# A nanobody for the epsilon subunit of ATP synthase

The target is the epsilon subunit of the F0F1 ATP synthase, possibly one domain of it: MKIKIVTPYKIVEFNNAKLIVFKTVEGEMGVLDKRAPIITKLAISDVRIQTEEGEEKLKVIDGFLHCDGNSNVVILTEEVGKPEEFDPHKFRKEE

The starting binder is a nanobody of 126 residues: QVQLQESGGGLVMTGGSLRLSCAVSGRTFDLYQMAWFRQAPGKEREFVSGMSRSGSATYSADSVKDRFTISRDKTKNTVYLQMNSLKPEDTAVYYCAATLGREILSLGYESELDYWGQGTQVTVSS

This is the structural model for those sequences.
Amino acid sequence: MKIKIVTPYKIVEFNNAKLIVFKTVEGEMGVLDKRAPIITKLAISDVRIQTEEGEEKLKVIDGFLHCDGNSNVVILTEEVGKPEEFDPHKFRKEE
Amino acid sequence: QVQLQESGGGLVMTGGSLRLSCAVSGRTFDLYQMAWFRQAPGKEREFVSGMSRSGSATYSADSVKDRFTISRDKTKNTVYLQMNSLKPEDTAVYYCAATLGREILSLGYESELDYWGQGTQVTVSS
């Protein structure tokens, strides 16, 4: 499974991922390395990606995940970063 | 102790291509996440592109995403930066760097890279 995470300033790609776990506005979800067409809105959350090197943890602020059913996953988000660099209170929307 | 040596820099015309090489010695490169940085005159060193230890993940600055490709040759213990569609603003000294860190996004932070090469000059003329 190929995963591409695109922001205005950076691109991160995984070319041999086995699983991605993410949070939607309705709950936590996982996509396995098989065809599962889906488009969903992402919540601010940790995204976990399982590869041959182990688990990579990234945080996304917002955006969309698109799985095309051909083992391609694209995440469009405003920002992707290291989990420890993201404070949920810093990215809280205006009340 | 790992040693990094860049090569392949030079003068090229706008729209041209170059391939930079980073020869890794002392240890095998697949113990490290590897990155390319560049520093233009009067500017701070900036991240260009990087690769995880196995090559299963890559990370690139948006400014180079469709023009520059990081790759490797395990038999030569060498990491490459293929630079296409070069522009005058790509003129810089290019550095190869390495870390034992495992987080792909850490490659974007100069302070997270433990080992550095001496750099190779790339000049893109109009």
């Amino acid at each position: 499974m190929k995963i591409k995470i695109v922001t205005p300033y950076k691109i991160v790609e995984f070319n041999n991922a086995k699983l991605i776990v993410f949070k939607t506005v309705e709950g936590e979800m996982g996509v396995l390395d098989k065809r599962a067409p889906i488009i969903t809105k992402l919540a601010i959350s940790d995204v976990r990606i399982q590869t041959e090197e182990g688990e990579e943890k990234l945080k996304v602020i917002d955006g969309f995940l698109h799985c095309d059913g051909n083992s391609n996953v694209v995440i469009l988000t405003e920002e992707v970063g290291k989990p420890e660099e993201f404070d949920p209170h810093k990215f809280r929307k205006e009340e | 102790q790992v040693q990094l040596q860049e090569s392949g820099g030079g003068l090229v015309m706008t729209g041209g291509s170059l391939r930079l090489s980073c020869a890794v010695s002392g240890r095998t490169f697949d113990l490290y996440q590897m990155a390319w940085f560049r520093q233009a005159p009067g500017k701070e060193r900036e991240f260009v592109s990087g690769m995880s230890r196995s090559g299963s993940a890559t990370y690139s600055a948006d400014s180079v995403k469709d023009r520059f490709t990081i790759s490797r040759d395990k038999t030569k213990n060498t990491v490459y930066l293929q630079m296409n569609s070069l522009k005058p603003e790509d003129t810089a000294v290019y550095y190869c760097a390495a870390t034992l860190g495992r987080e792909i996004l850490s490659l974007g932070y100069e302070s997270e890279l433990d080992y550095w090469g001496q750099g190779t000059q790339v000049t893109v003329s109009s």

Every structure and every binding effect described here is predicted; nothing has been measured. Numbering is sequential along each chain.

## The site

The nanobody lies along the target strand K10 to F14. Binder residues S56, T58, S60 and D62 pair with it and the loops at its ends through backbone hydrogen bonds to N15, E13, I11 and Y9. Beside this strand, S52 and S54 in CDR2 meet the target's acidic residue E53. CDR3 reaches the other side, where I104 packs on E56, L105 packs on L58 and the loop V80 to K82, and E103 and E112 form salt bridges with K82.

## S52N, E103Q and S106G

S52 hydrogen-bonds to the target's E53. E103 pairs with K82 but sits close to E84, a like charge, and S106 has only marginal contact with K82. Upon S52N, E103Q and S106G, the complex with the target is predicted to form more readily, and all three mutations enter the parent sequence. N52 keeps its hydrogen bond and also packs on E53, while Q103 packs on K82 and bonds to the backbone of K57. R53 gains a salt bridge and a backbone hydrogen bond with E53, though S56 and R102 lose hydrogen bonds there. Neutral Q103 probably helps by easing the repulsion from E84, but the three changes are not separated.

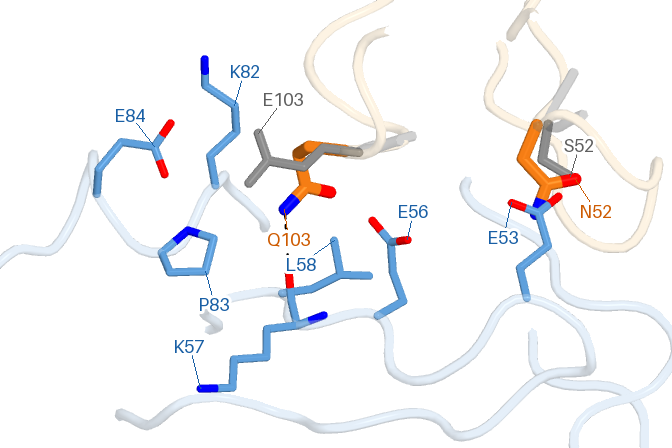
Close-up of S52N and E103Q near the target's E53, K57, K82 and E84, with old side chains gray, new ones orange and target residues blue. Throughout, dashed lines are the polar contacts of just the one model drawn; the discussion ignores those that don't recur across predictions.

## R53E and T58G

In the parent sequence, R53 holds E53 by a salt bridge and a backbone hydrogen bond, and T58 pairs backbone to backbone with E13. With the parent as the baseline, R53E plus T58G is predicted to lower affinity for the target by a large margin, so neither is kept. The model finds no reliable placement for either new residue. A likely reason is that R53E sets a negative charge against the target's own glutamate.

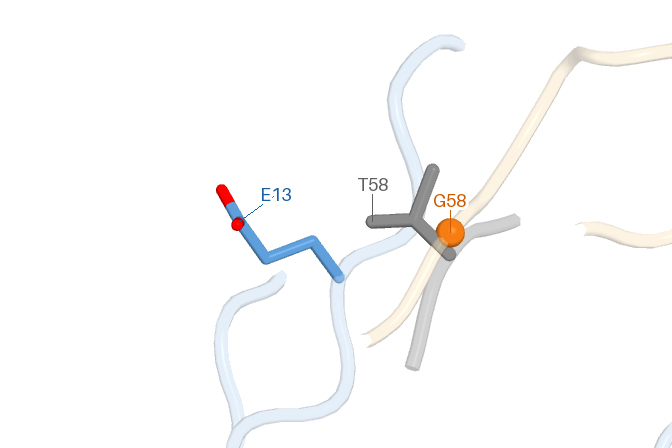
Close-up of T58G beside the target's E13, with the variant laid onto the earlier design's pose.

## S54E, A57P and I104L

S54 hydrogen-bonds to E52 and E53 and packs on both, A57 packs on F14, and I104 packs on E56 while its backbone bonds to the same residue. With S54E, A57P and I104L together, the predicted hold of the binder on the target loosens greatly, and the parent sequence stands. None of the three settles into a dependable position. S54E probably hurts by adding negative charge next to two glutamates; the shares of the other two cannot be told apart.

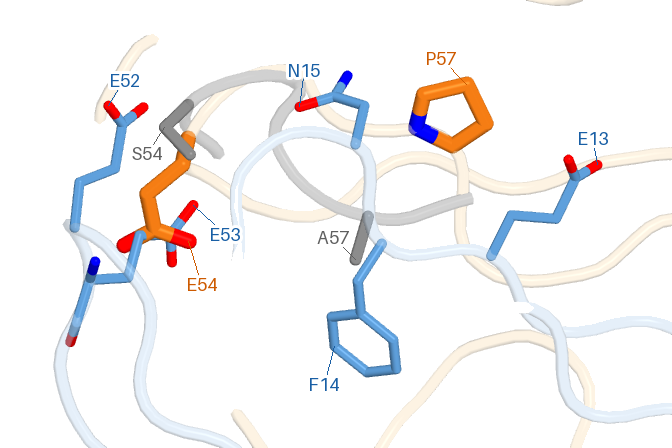
Close-up of S54E and A57P near the target's F14, E52 and E53, with the variant laid onto the earlier design's pose.

## T58S and E112I

T58 makes the backbone pairing with E13, and E112 forms a salt bridge with K82. Upon T58S and E112I, the complex is predicted to form far less readily, and the parent sequence is unchanged. The new residues have no trustworthy pose. Isoleucine cannot form a salt bridge with K82, which may account for much of the loss, although T58S is not tested alone.

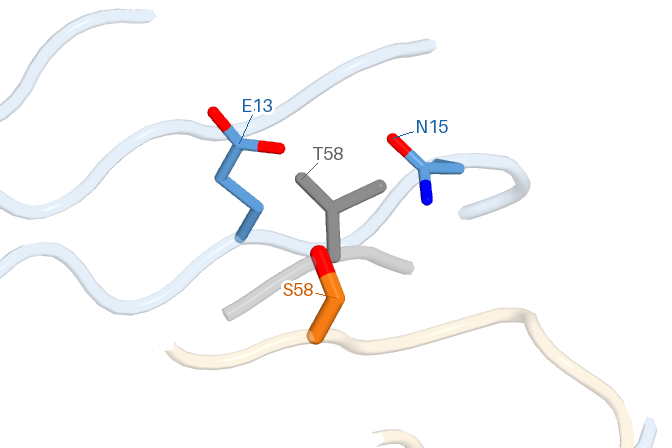
Close-up of T58S near the target's E13 and N15.

## R53K and I104E

Here R53, with its salt bridge to E53, becomes lysine, and I104, which packs on E56, becomes glutamate. Against the parent sequence, the pair is predicted to lower affinity severely, and both mutations are dropped. Neither residue can be placed with confidence. R53K keeps the positive charge, so the more obvious suspect is I104E, which brings a negative charge up to E56.

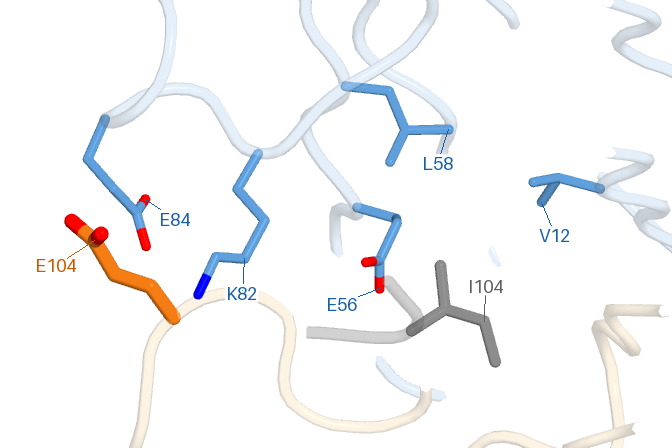
Close-up of I104E near the target's E56, L58 and K82, with the variant laid onto the earlier design's pose.

## N52R and S54Y

N52 hydrogen-bonds to E53 and packs on it; S54 bonds to E52 and E53. With N52R and S54Y, the predicted hold on the target loosens sharply, and the parent sequence carries on. The modelled interface is too uncertain to show new contacts. Charge alone does not explain this, since arginine should suit an acidic patch. The bulk of tyrosine in place of a small serine is one possible cause.

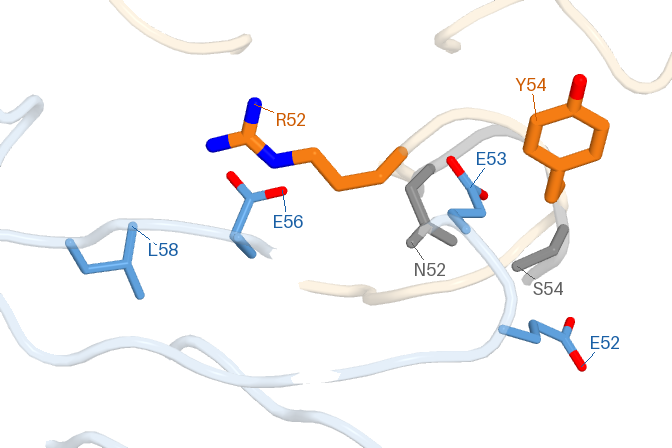
Close-up of N52R and S54Y near the target's E52 and E53, with the variant laid onto the earlier design's pose.

## R53Y and S56R

R53 provides the salt bridge to E53, while S56 pairs with the backbone of N15 and packs on E52. Upon R53Y and S56R, the complex is predicted to form much less readily, and the parent sequence remains. Neither side chain has a convincing position. R53Y gives up the charge that answers E53, and the arginine at position 56 evidently does not make up for it.

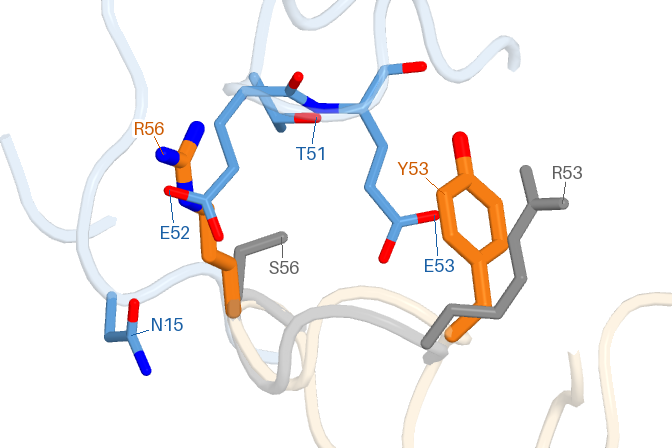
Close-up of R53Y and S56R near the target's N15, E52 and E53, with the variant laid onto the earlier design's pose.

## R53Q, A57L and L105T

This variant alters three contacts: R53 with E53, A57 with F14, and L105 with L58, V80, G81 and K82. Relative to the parent sequence, the three mutations are predicted to lower affinity drastically, and none is adopted. No reliable contacts can be read for the new residues. L105T swaps a greasy side chain for a smaller, more polar one, which probably weakens packing on L58 and V80, but R53Q also removes a charge.

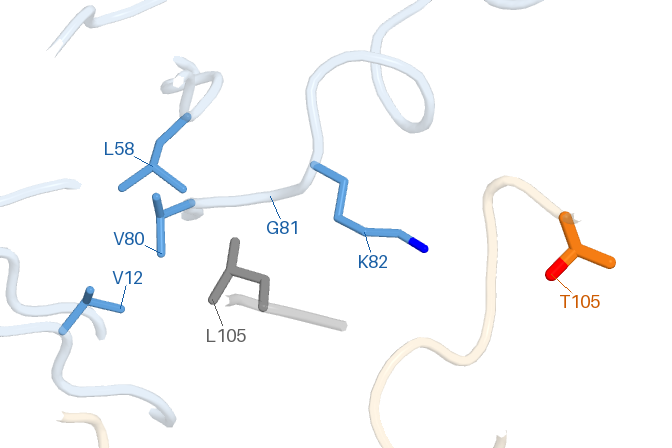
Close-up of L105T near the target's L58, V80, G81 and K82, with the variant laid onto the earlier design's pose.

## S54T, Y59H and Y109L

S54 bonds to E52 and E53, Y59 packs on K10 and V12, and Y109 packs on K82 and hydrogen-bonds to E85. With S54T, Y59H and Y109L, the binder's predicted grip on the target weakens greatly, and the parent sequence is retained. The new side chains are not placed confidently. Y109L cannot keep the hydrogen bond to E85, but that seems a small loss for so large a drop, and the contacts do not settle the cause.

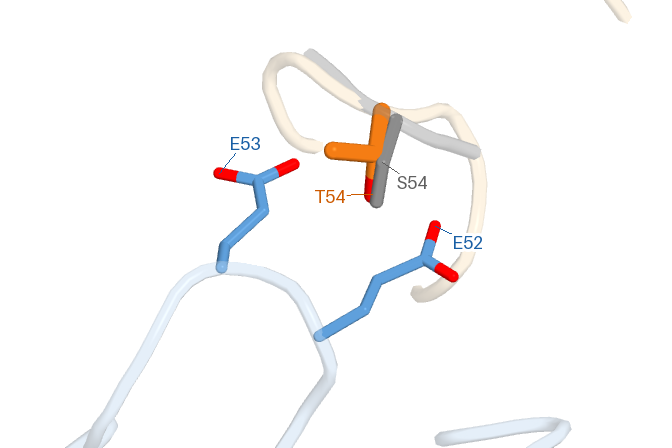
Close-up of S54T near the target's E52 and E53, with the variant laid onto the earlier design's pose.

## R53L, Y109H and E112Q

R53 and E112 each form a salt bridge, with E53 and K82 respectively, and Y109 touches K82 and E85. Upon R53L, Y109H and E112Q, the complex is predicted to form far less readily, so the parent sequence is kept. No dependable interface emerges. The likeliest reason is that leucine and glutamine, both uncharged, abolish two salt bridges at once.

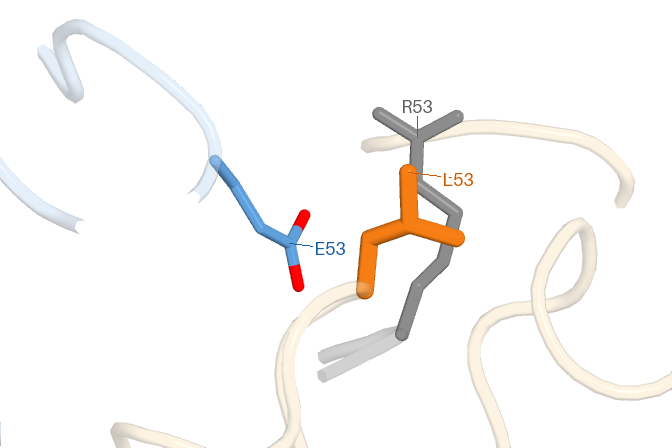
Close-up of R53L near the target's E53, with the variant laid onto the earlier design's pose.

## A57R and Q103H

A57 packs on F14, and Q103 packs on K82 and bonds to the backbone of K57. Measured against the parent sequence, A57R with Q103H is predicted to reduce affinity heavily, and both are set aside. Neither residue finds a stable place in the model. A long, charged arginine is probably a poor substitute for a small alanine against F14, though Q103H may contribute.

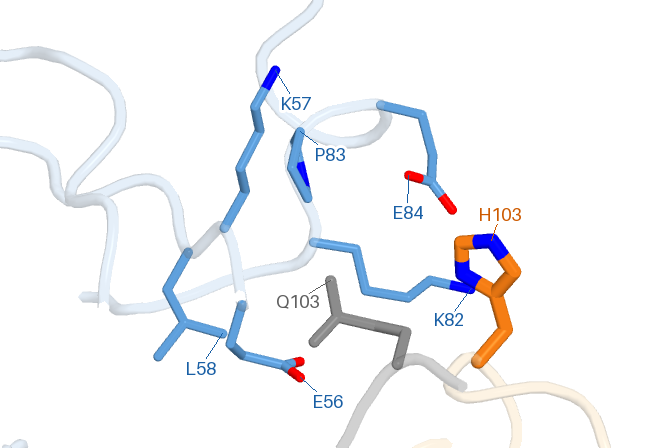
Close-up of Q103H near the target's K57 and K82, with the variant laid onto the earlier design's pose.

## G55S, T58R and I104Y

G55 makes a backbone hydrogen bond to N15, T58 pairs with E13, and I104 packs on E56. With G55S, T58R and I104Y, the predicted hold on the target loosens dramatically, and the parent sequence stays in place. The new contacts cannot be assigned. All three side chains grow, so crowding is a reasonable guess, with no way to say where it matters most.

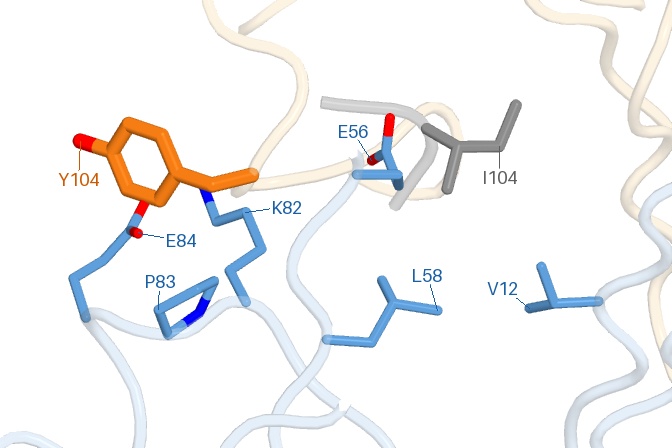
Close-up of I104Y near the target's V12, E56 and L58, with the variant laid onto the earlier design's pose.

## N52Y and S54K

N52 and S54 again change together, giving up their hydrogen bonds to the glutamates at 52 and 53 of the target. Upon N52Y and S54K, the complex is predicted to form far less readily, and the parent sequence is preserved. Neither new residue is placed reliably. Lysine's charge should suit E52 and E53, so the greater size of both side chains is the more plausible problem.

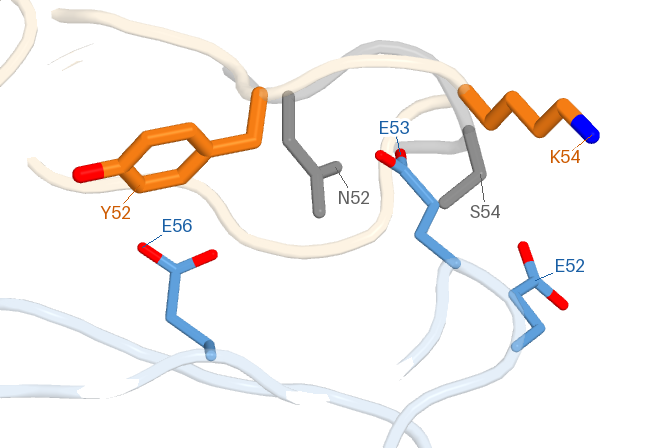
Close-up of N52Y and S54K near the target's E52, E53 and E56, with the variant laid onto the earlier design's pose.

## T58V and Y59L

T58 pairs backbone to backbone with E13, and Y59 packs on K10 and V12. Compared with the parent sequence, T58V plus Y59L is predicted to raise affinity for the target, and both mutations are carried forward. V58 keeps the backbone pairing, L59 keeps the packing, and D62 now also packs on I11. Leucine offers an apolar surface to V12, which may help, though the two changes are not isolated.

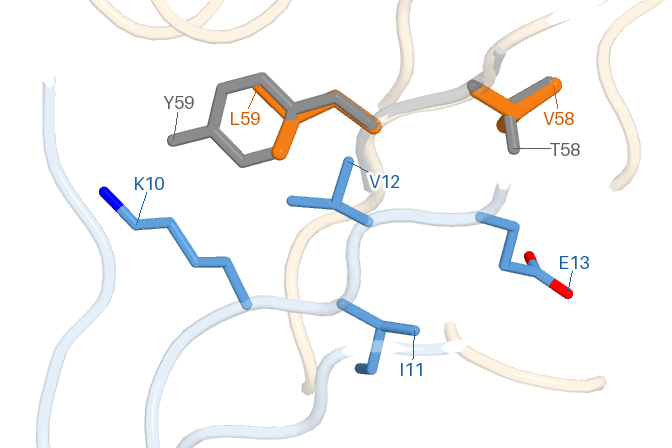
Close-up of T58V and Y59L near the target's K10, I11, V12 and E13.

## S56N, R102N and Q103D

S56 pairs with the backbone of N15, R102 just grazes E56, and Q103 packs on K82. With S56N, R102N and Q103D, the predicted hold of the binder loosens, and the parent sequence is left as it was. N56 keeps its pairing and D103 gains a salt bridge with K82. Meanwhile N52 loses its packing on E53, and R53 and G55 lose backbone hydrogen bonds. The new salt bridge apparently does not repay those losses.

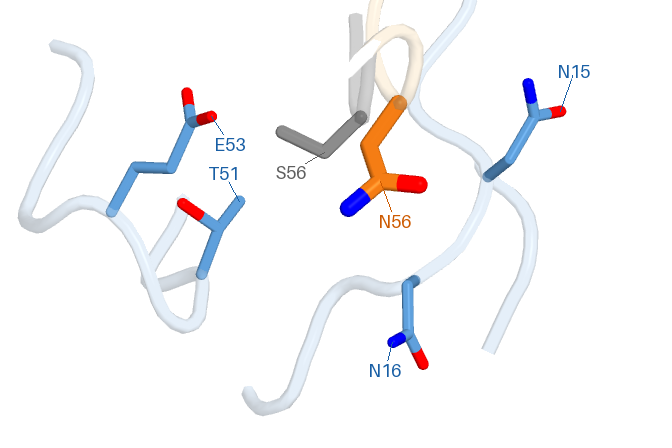
Close-up of S56N near the target's N15, N16, T51 and E53.

## L31E, S56D and Y109D

L31 in CDR1 has no steady contact with the target, S56 pairs with N15, and Y109 lightly touches K82 and E85. Upon L31E, S56D and Y109D, the complex is predicted to form more readily, and the three mutations join the parent sequence. D56 keeps the pairing but lies near E53, a like charge; D109 still grazes K82; and G55 loses its bond to N15. The contacts do not clearly explain the gain, though an acidic D109 near K82 is at least favorable in charge.

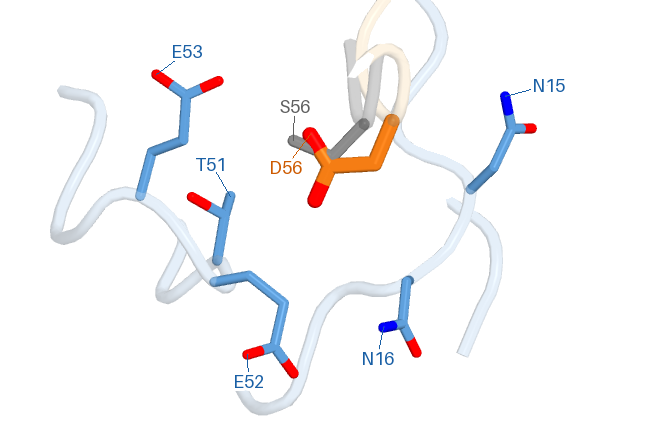
Close-up of S56D near the target's N15, T51, E52 and E53.

## The final design

The last parent sequence is the best of the run, and its predicted binding is far better than that of the starting nanobody: QVQLQESGGGLVMTGGSLRLSCAVSGRTFDEYQMAWFRQAPGKEREFVSGMNRSGDAVLSADSVKDRFTISRDKTKNTVYLQMNSLKPEDTAVYYCAATLGRQILGLGDESELDYWGQGTQVTVSS

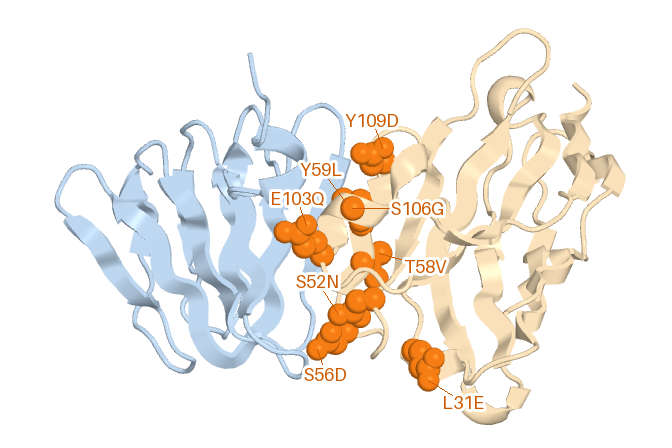
The whole final complex, with the target pale blue, the binder pale orange and the side chains that differ from the start as orange spheres.

## What this target wants from a binder

The predictions favor a binder strand that pairs with the target from Y9 to N15, through binder positions 56, 58, 60 and 62. At 58, valine keeps the pairing, while glycine, serine and arginine appear only in variants that fail badly. At 59, leucine does well against K10 and V12. A small alanine at 57 fits beside F14; proline, leucine and arginine all come with large losses.

Against E52 and E53, they favor asparagine at 52, arginine at 53 and a small serine at 54. Every replacement of R53 accompanies a steep drop, even lysine, so positive charge alone may not be enough. Position 56 accepts aspartate in a better variant, despite its proximity to E53.

In CDR3, they favor isoleucine at 104, leucine at 105 and an acidic residue at 112 to pair with K82. Glutamine at 103 serves better than the alternatives tried, and aspartate is acceptable at 109. What to avoid is extra negative charge at 53, 54 or 104, bulk at 54 or 57, and loss of the charges at 53 and 112. Nearly all of these mutations were tested in company, so each lesson is a well-founded suspicion, not an isolated effect.